# Fitting a nanobody to a bacterial glutaredoxin

The surface this nanobody covers on a bacterial glutaredoxin runs from a loop and its adjoining strand across to the last helix and the leucines that end the chain.

Target sequence: MADTVLALLDGVDEMLVAKGKNIQRYDLGRERPDDDELRGLMLGRSGKLRAPTIRQGNRLLVGYNQDLVAELL

Starting nanobody: QLQLVESGGGLVQAGGSMRLSCAASGFSDIALMGWHRQAPGKQRELVAKIFEGNTFYDDSVKGRFTISRDNTKNTVYLQMNSLKVEDTAVYYCAAIDLSGPINFPYWGQGTQVTVSS

A model of the two together, with the target as the first chain:
């Protein structure tokens, strides 16, 4: 998973990551984090993709909290 | 085979009411369902969505439209009251299923709602 997870970012302009009660927003076209940081944002402690991970157009939404519900659909 | 099938659309006079239904089949764990609409020449826009009993509405429909969900049938409804000509659009059902490692919204084919003055 760690070797292949970054392929999910193909065509993704923005990544929204749930961290506690907050959303961290990453503009991947302007200030893309390095590969190790991206893996740390996308993978859980088990090394599996954080649940849920949702591709919505050119956005990838990682994890879940109430603020992310407002971004879905 | 994953499917969302809308029904209940048609022609209605302004001030009238209409109820849309959307039946989901083939999904194992639907987390969120909702309705979007697209009027001719306009972008698709959110109408209403429902997640674990929490509802969200576009400001243009608040107080007139009600979204509800029957989890035993995986069916979402949109009750539309006090309809206006500007509500004329194709209404699309949407759902997000959390069964996979990566998940995508699914969309129905749409049902036409036409409000005549």
């Amino acid at each position: 998973m760690a070797d292949t997870v970054l392929a999910l970012l193909d065509g993704v302009d923005e990544m929204l990551v749930a961290k506690g009660k907050n959303i961290q927003r990453y503009d991947l076209g302007r200030e893309r984090p390095d590969d190790d940081e991206l893996r740390g944002l996308m993978l859980g402690r088990s090394g599996k993709l954080r649940a849920p991970t949702i591709r919505q157009g050119n956005r990838l939404l990682v994890g879940y909290n109430q603020d992310l519900v407002a971004e879905l659909l | 085979q994953l499917q969302l099938v809308e029904s209940g659309g048609g022609l209605v006079q302004a001030g009238g009411s209409m109820r849309l239904s959307c039946a989901a089949s083939g999904f194992s764990d639907i987390a969120l369902m909702g309705w979007h609409r697209q009027a001719p020449g306009k972008q698709r826009e959110l109408v209403a969505k429902i997640f674990e009993g929490n509802t969200f509405y576009d400001d243009s429909v608040k107080g007139r439209f009600t979204i509800s969900r029957d989890n035993t049938k995986n069916t979402v409804y949109l009750q539309m009251n006090s309809l206006k000509v500007e509500d004329t659009a194709v209404y699309y059902c949407a759902a997000i299923d959390l069964s996979g490692p990566i998940n995508f919204p699914y969309w129905g084919q749409g049902t036409q709602v036409t409000v005549s003055s």

Residues are numbered sequentially along each chain, without an antibody scheme. Every structure and change in binding here comes from a model's prediction, and none is measured.

## The target's strand and tail

What happens with L32V/P101R/I102Y? The binder's Leu32, in CDR1, rests on target Leu72 and Leu73. In CDR3, Pro101 grazes target Leu49 and Thr53, while Ile102 meets target Leu8 and Arg55.

The step is predicted to stabilize the complex and becomes the working design. Val32 keeps Leu73. Arg101 lies against target Lys48, despite their like charges, and Ala51, and hydrogen-bonds to the backbone of Leu49 and Thr53. Tyr102 spans Leu8, Leu49, Thr53 and Arg55. A fuller grip on the loop and strand may explain the gain, though no swap is isolated.

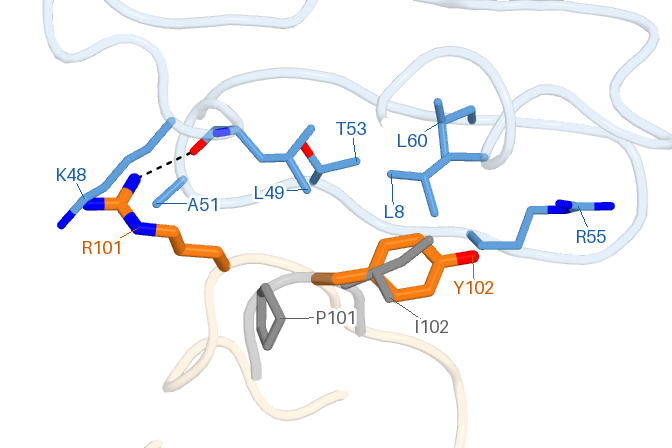
I102Y and P101R near target Leu8, Lys48, Leu49, Thr53 and Arg55, with old side chains gray, new ones orange and target residues blue. Dashes in these pictures mark polar contacts in a single prediction; some don't hold up in repeat predictions, and the text doesn't count them.

Can T55P/Y57I matter, when the binder's Thr55 and Tyr57 in CDR2 make no lasting contact with the target? The pair is predicted to be beneficial and is carried forward. Neither new residue settles against the target, so contacts do not explain the gain.

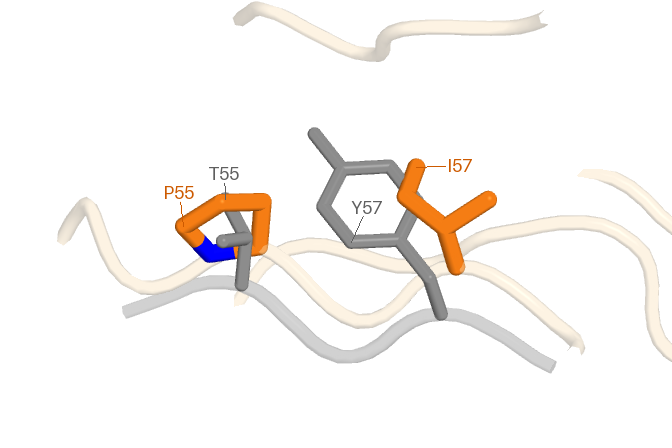
T55P and Y57I, with no target residue close enough to draw.

How does V32F fare, replacing a valine that touches target Val69 and Leu73? It is expected to reduce affinity sharply, so Val32 stays. The ring reaches target Leu72 and Leu73, but the binder's His36 and Lys49 lose hydrogen bonds to the target backbone at Leu73 and Glu71, respectively. The extra bulk probably displaces the tail.

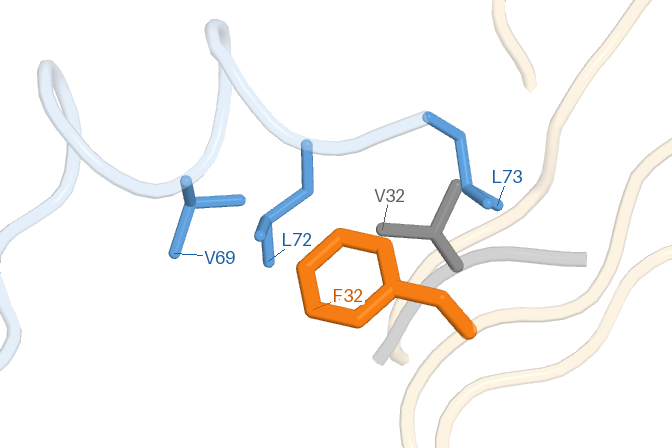
V32F beside target Val69, Leu72 and Leu73.

What about R101S/Y102I? The binder's Arg101 bonds to the target backbone at Leu49 and Thr53, and its Tyr102 covers target Leu8, Leu49, Thr53 and Arg55. By the model, this variant is far less likely to bind, and it is dropped. Ser101 only brushes the target, Ile102 keeps just Leu8 and Thr53, and binder His36 lets go of the tail. The loss plausibly reflects a looser hold on the strand.

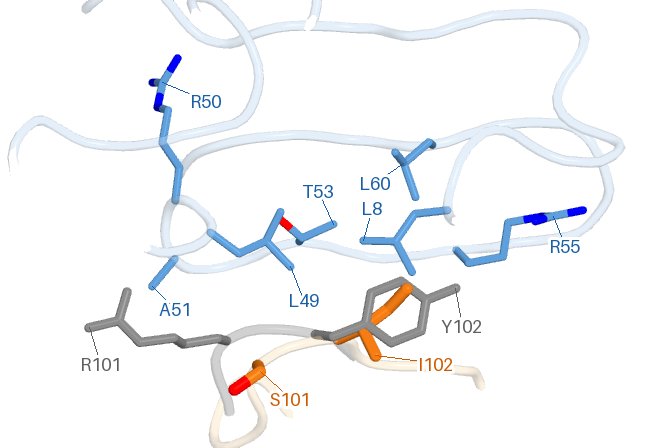
Y102I and R101S near target Leu8, Leu49, Thr53 and Arg55.

What does N103A do? The binder's Asn103 pairs backbone to backbone with target Thr53 and Arg55, touches Ile54, and bonds through its side chain to the Thr53 backbone. The swap is expected to enhance affinity and joins the working design. Ala103 retains the pairing and the Ile54 contact. The main chain seems to do the work here, and a methyl group may suit the nonpolar neighbor better than an amide.

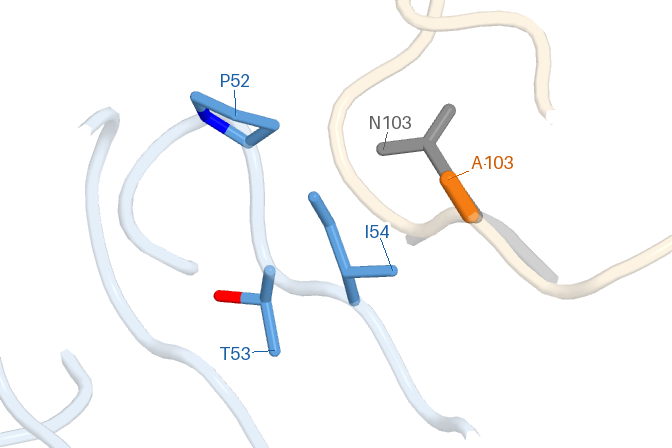
N103A against target Pro52, Thr53 and Ile54.

Does F104L make a difference, given that binder Phe104 only skims target Arg55? It is predicted to be deleterious and is not kept. Leu104 sits more firmly on Arg55, but binder Pro105 loses target Leu73, which may cost more than the new contact repays.

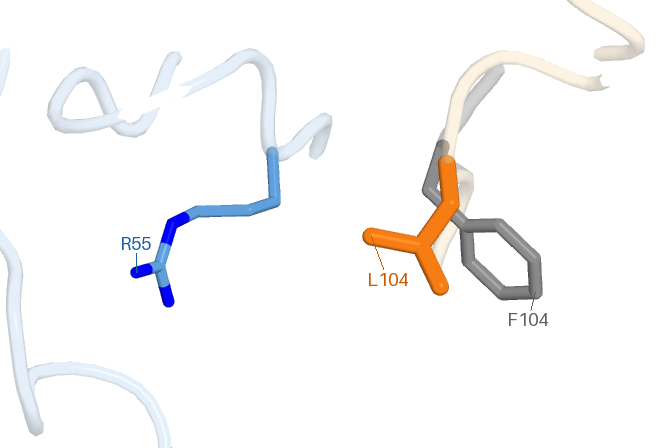
F104L beside target Arg55.

## The helix and its surroundings

What follows from E52R/I96E? The binder's Glu52 hydrogen-bonds to target Gln66, and its Ile96 nestles against target Leu72 and Leu73. The step is predicted to destabilize the complex severely and is discarded. The model finds no reliable placement for this variant, so its contacts are unknown. A charge forced against leucines is a plausible cause, although Arg52 could contribute.

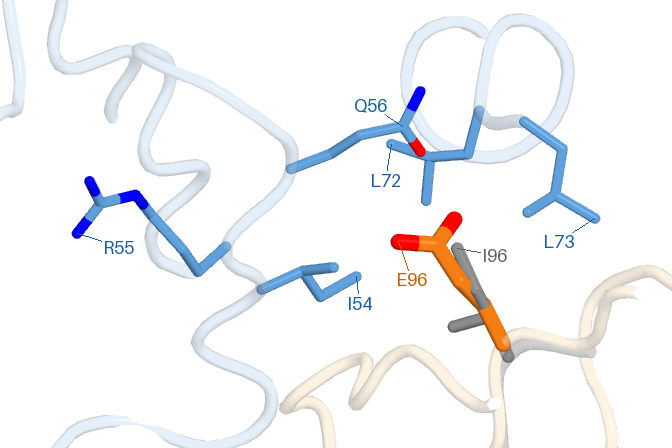
I96E, with the variant laid onto the earlier design's pose, near target Ile54, Leu72 and Leu73.

And E52A alone, which removes the side chain bonded to target Gln66? It is predicted to be neutral, and the working design keeps Glu52. Ala52 has no persistent contact, suggesting that the bond adds little, as is common when water can satisfy both partners.

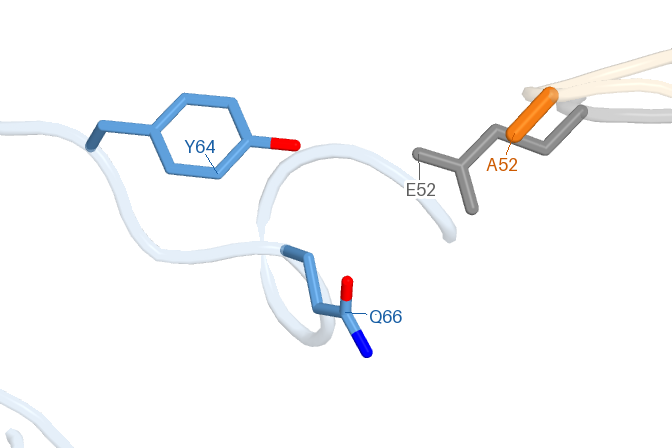
E52A near target Tyr64 and Gln66.

How does the interface take K49R/F51I/A95L? Binder Lys49 bonds to the backbone of target Ala70, Glu71 and Leu72. Binder Phe51 covers target Gln66, Val69 and Ala70, and binder Ala95 grazes target Leu73.

A large drop in affinity is expected, and the swaps are set aside. Arg49 bonds only to Ala70, while Ile51 and Leu95 keep their predecessors' contacts. Lysine's compact charged tip may fit the carbonyls at the helix end better than arginine's flat one, though bulk at position 95 could also hurt.

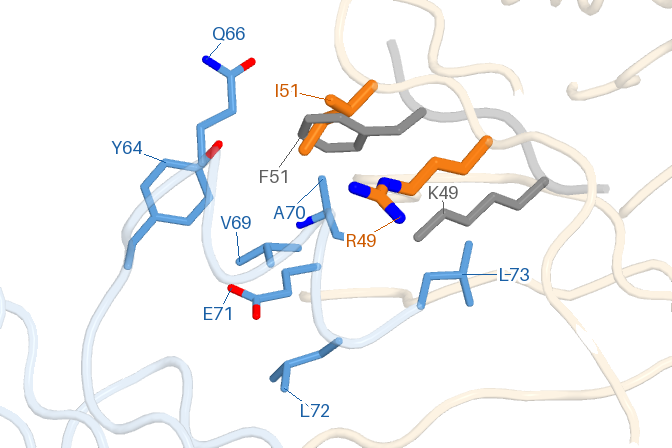
F51I and K49R near target Gln66, Val69, Ala70, Glu71 and Leu72.

What comes of P105A, where the binder's proline lies against target Gln56 and Leu73? The model makes this variant less likely to bind, so Pro105 remains. Ala105 only brushes target Arg55 and Leu73. The proline ring probably supplies both packing and loop stiffness.

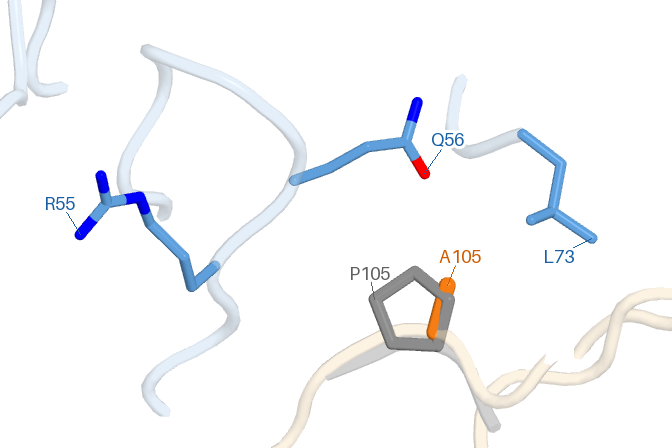
P105A near target Arg55, Gln56 and Leu73.

What if F51V shrinks the side chain covering target Gln66, Val69 and Ala70? Predicted affinity is about unchanged, and Phe51 is retained. Val51 still meets Val69 and Ala70, while binder Glu52 trades its hydrogen bond for contact with target Tyr64 and Val69. A smaller hydrophobic group apparently suffices on this helix face.

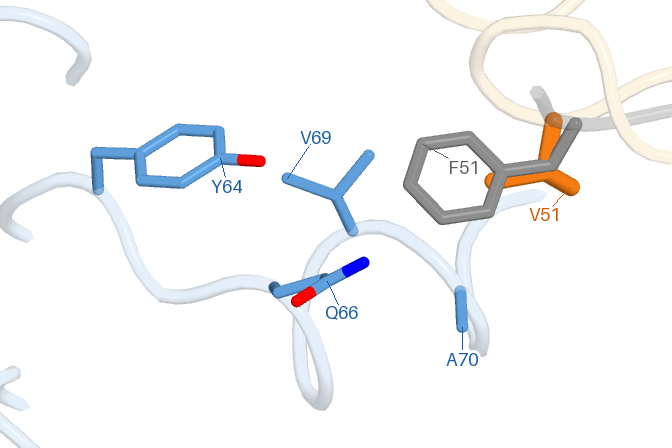
F51V against target Tyr64, Gln66, Val69 and Ala70.

Where does G34Q/F51Y/A95T lead? The binder's Gly34 and Ala95 scarcely reach target Leu73, and its Phe51 lies on the helix. The combination is predicted to be strongly deleterious and is rejected. Tyr51 keeps target Val69 and Ala70, and Thr95 has no stable contact. Gln34 bonds to the target's Leu72 backbone and touches Leu73, as binder Lys49 and Val32 lose those respective contacts. Glutamine may be crowding its neighbors out, but its share is not isolated.

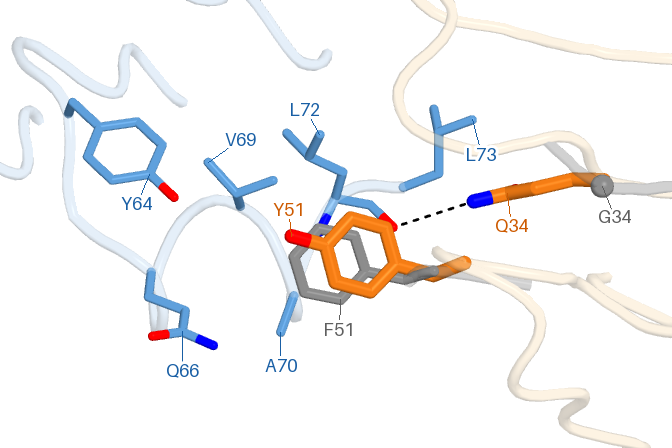
F51Y and G34Q near target Val69, Ala70, Leu72 and Leu73.

## Across the strand and helix

Would R101V/Y102L suit the spot where binder Arg101 bonds to target Leu49 and Thr53, and binder Tyr102 stretches from target Leu8 to Arg55? It is expected to reduce affinity greatly and is not adopted. Val101 preserves the Thr53 pairing but lacks the Leu49 bond, and Leu102 reaches only Leu49 and Thr53. These positions seem to need reach and polar groups as well as hydrophobic surface.

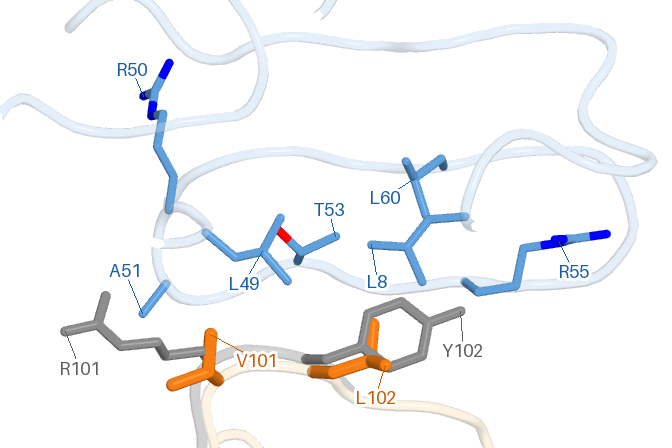
R101V and Y102L near target Leu8, Leu49, Thr53 and Arg55.

What is the effect of F51M/A95F, replacing the binder's ring on the helix and its alanine near target Leu73? The pair is predicted to destabilize the complex markedly, leaving the working design unchanged. Met51 holds target Val69 and Ala70, and Phe95 hardly meets Leu73. Since valine at 51 is tolerated with the same contacts, suspicion falls on Phe95, which might distort the base of CDR3.

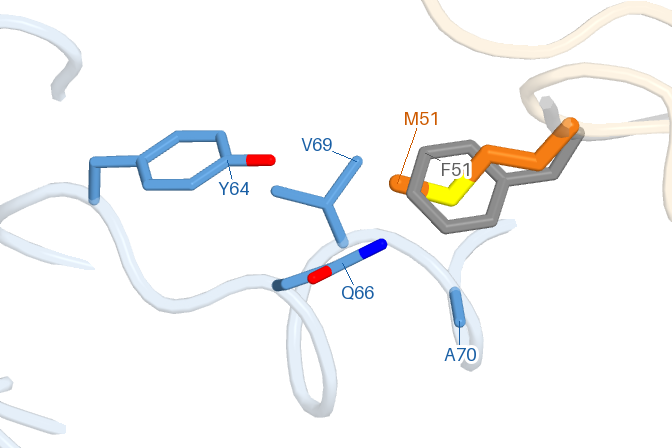
F51M beside target Tyr64, Gln66, Val69 and Ala70.

How about F51N/R101A/Y102L, which alters binder Phe51 on the helix together with Arg101 and Tyr102 on the loop and strand? Binding is far less likely, by the model, and the step is dropped. Asn51 touches only target Val69, Ala101 keeps just its backbone pairing with target Thr53, and Leu102 misses target Leu8 and Arg55. Thinner contact at either patch could be responsible.

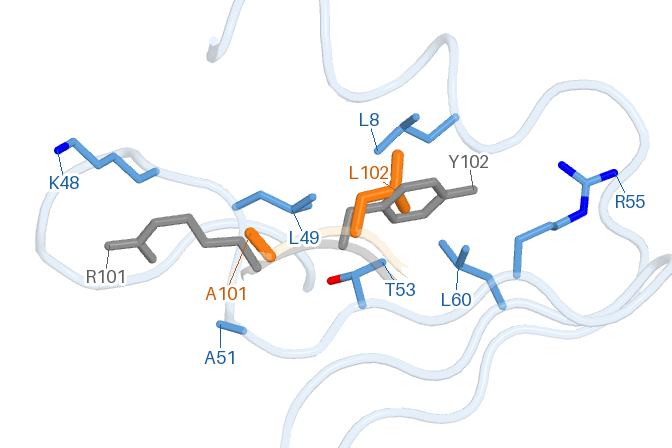
R101A and Y102L near target Leu8, Lys48, Leu49, Thr53 and Arg55.

What does F51S/F104P bring, with binder Phe51 covering the helix and Phe104 skimming target Arg55? It is predicted to be highly deleterious and is not kept. Ser51 loses steady contact, Pro104 remains marginal, and binder Pro105 leaves target Gln56 and Leu73. Lost hydrophobic cover and an altered CDR3 backbone may both contribute.

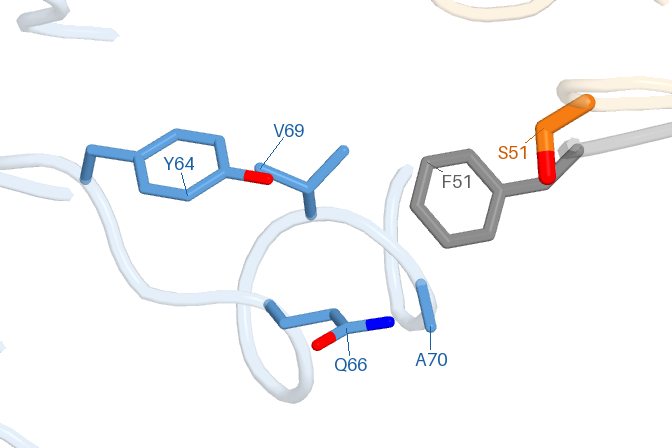
F51S near target Tyr64, Gln66, Val69 and Ala70.

## The whole interface

The best design carries L32V/T55P/Y57I/P101R/I102Y/N103A and, by the model, is far more likely to bind than the starting nanobody.

Final sequence: QLQLVESGGGLVQAGGSMRLSCAASGFSDIAVMGWHRQAPGKQRELVAKIFEGNPFIDDSVKGRFTISRDNTKNTVYLQMNSLKVEDTAVYYCAAIDLSGRYAFPYWGQGTQVTVSS

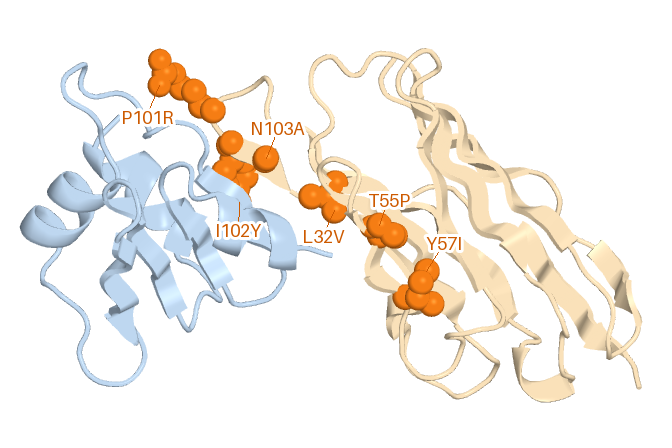
The final complex, with the target pale blue, the binder pale orange and side chains that differ from the start as orange spheres.

Along the target's loop and strand, the predictions favor a CDR3 that pairs with the backbone of Thr53 and Arg55. The preferred binder side chains are a long hydrogen-bond donor at 101, a broad aromatic at 102 and a small alanine at 103, followed by Phe104 and Pro105.

Around the target's terminal leucines, they favor a snug hydrophobic pocket that includes binder Val32 and Ile96, with His36 and Lys49 bonding to the target backbone. Facing the helix, binder position 51 accepts phenylalanine or valine, and 52 can do without its hydrogen bond. The binder's Pro55 and Ile57 are favored as a pair, without steady target contact.

The predictions argue against a bulky ring at binder position 32 and against shortening 101 and 102 together. Less certainly, because these swaps come only in combinations, they disfavor larger residues at 34 and 95, arginine at 49, small polar residues at 51 and a negative charge at 96.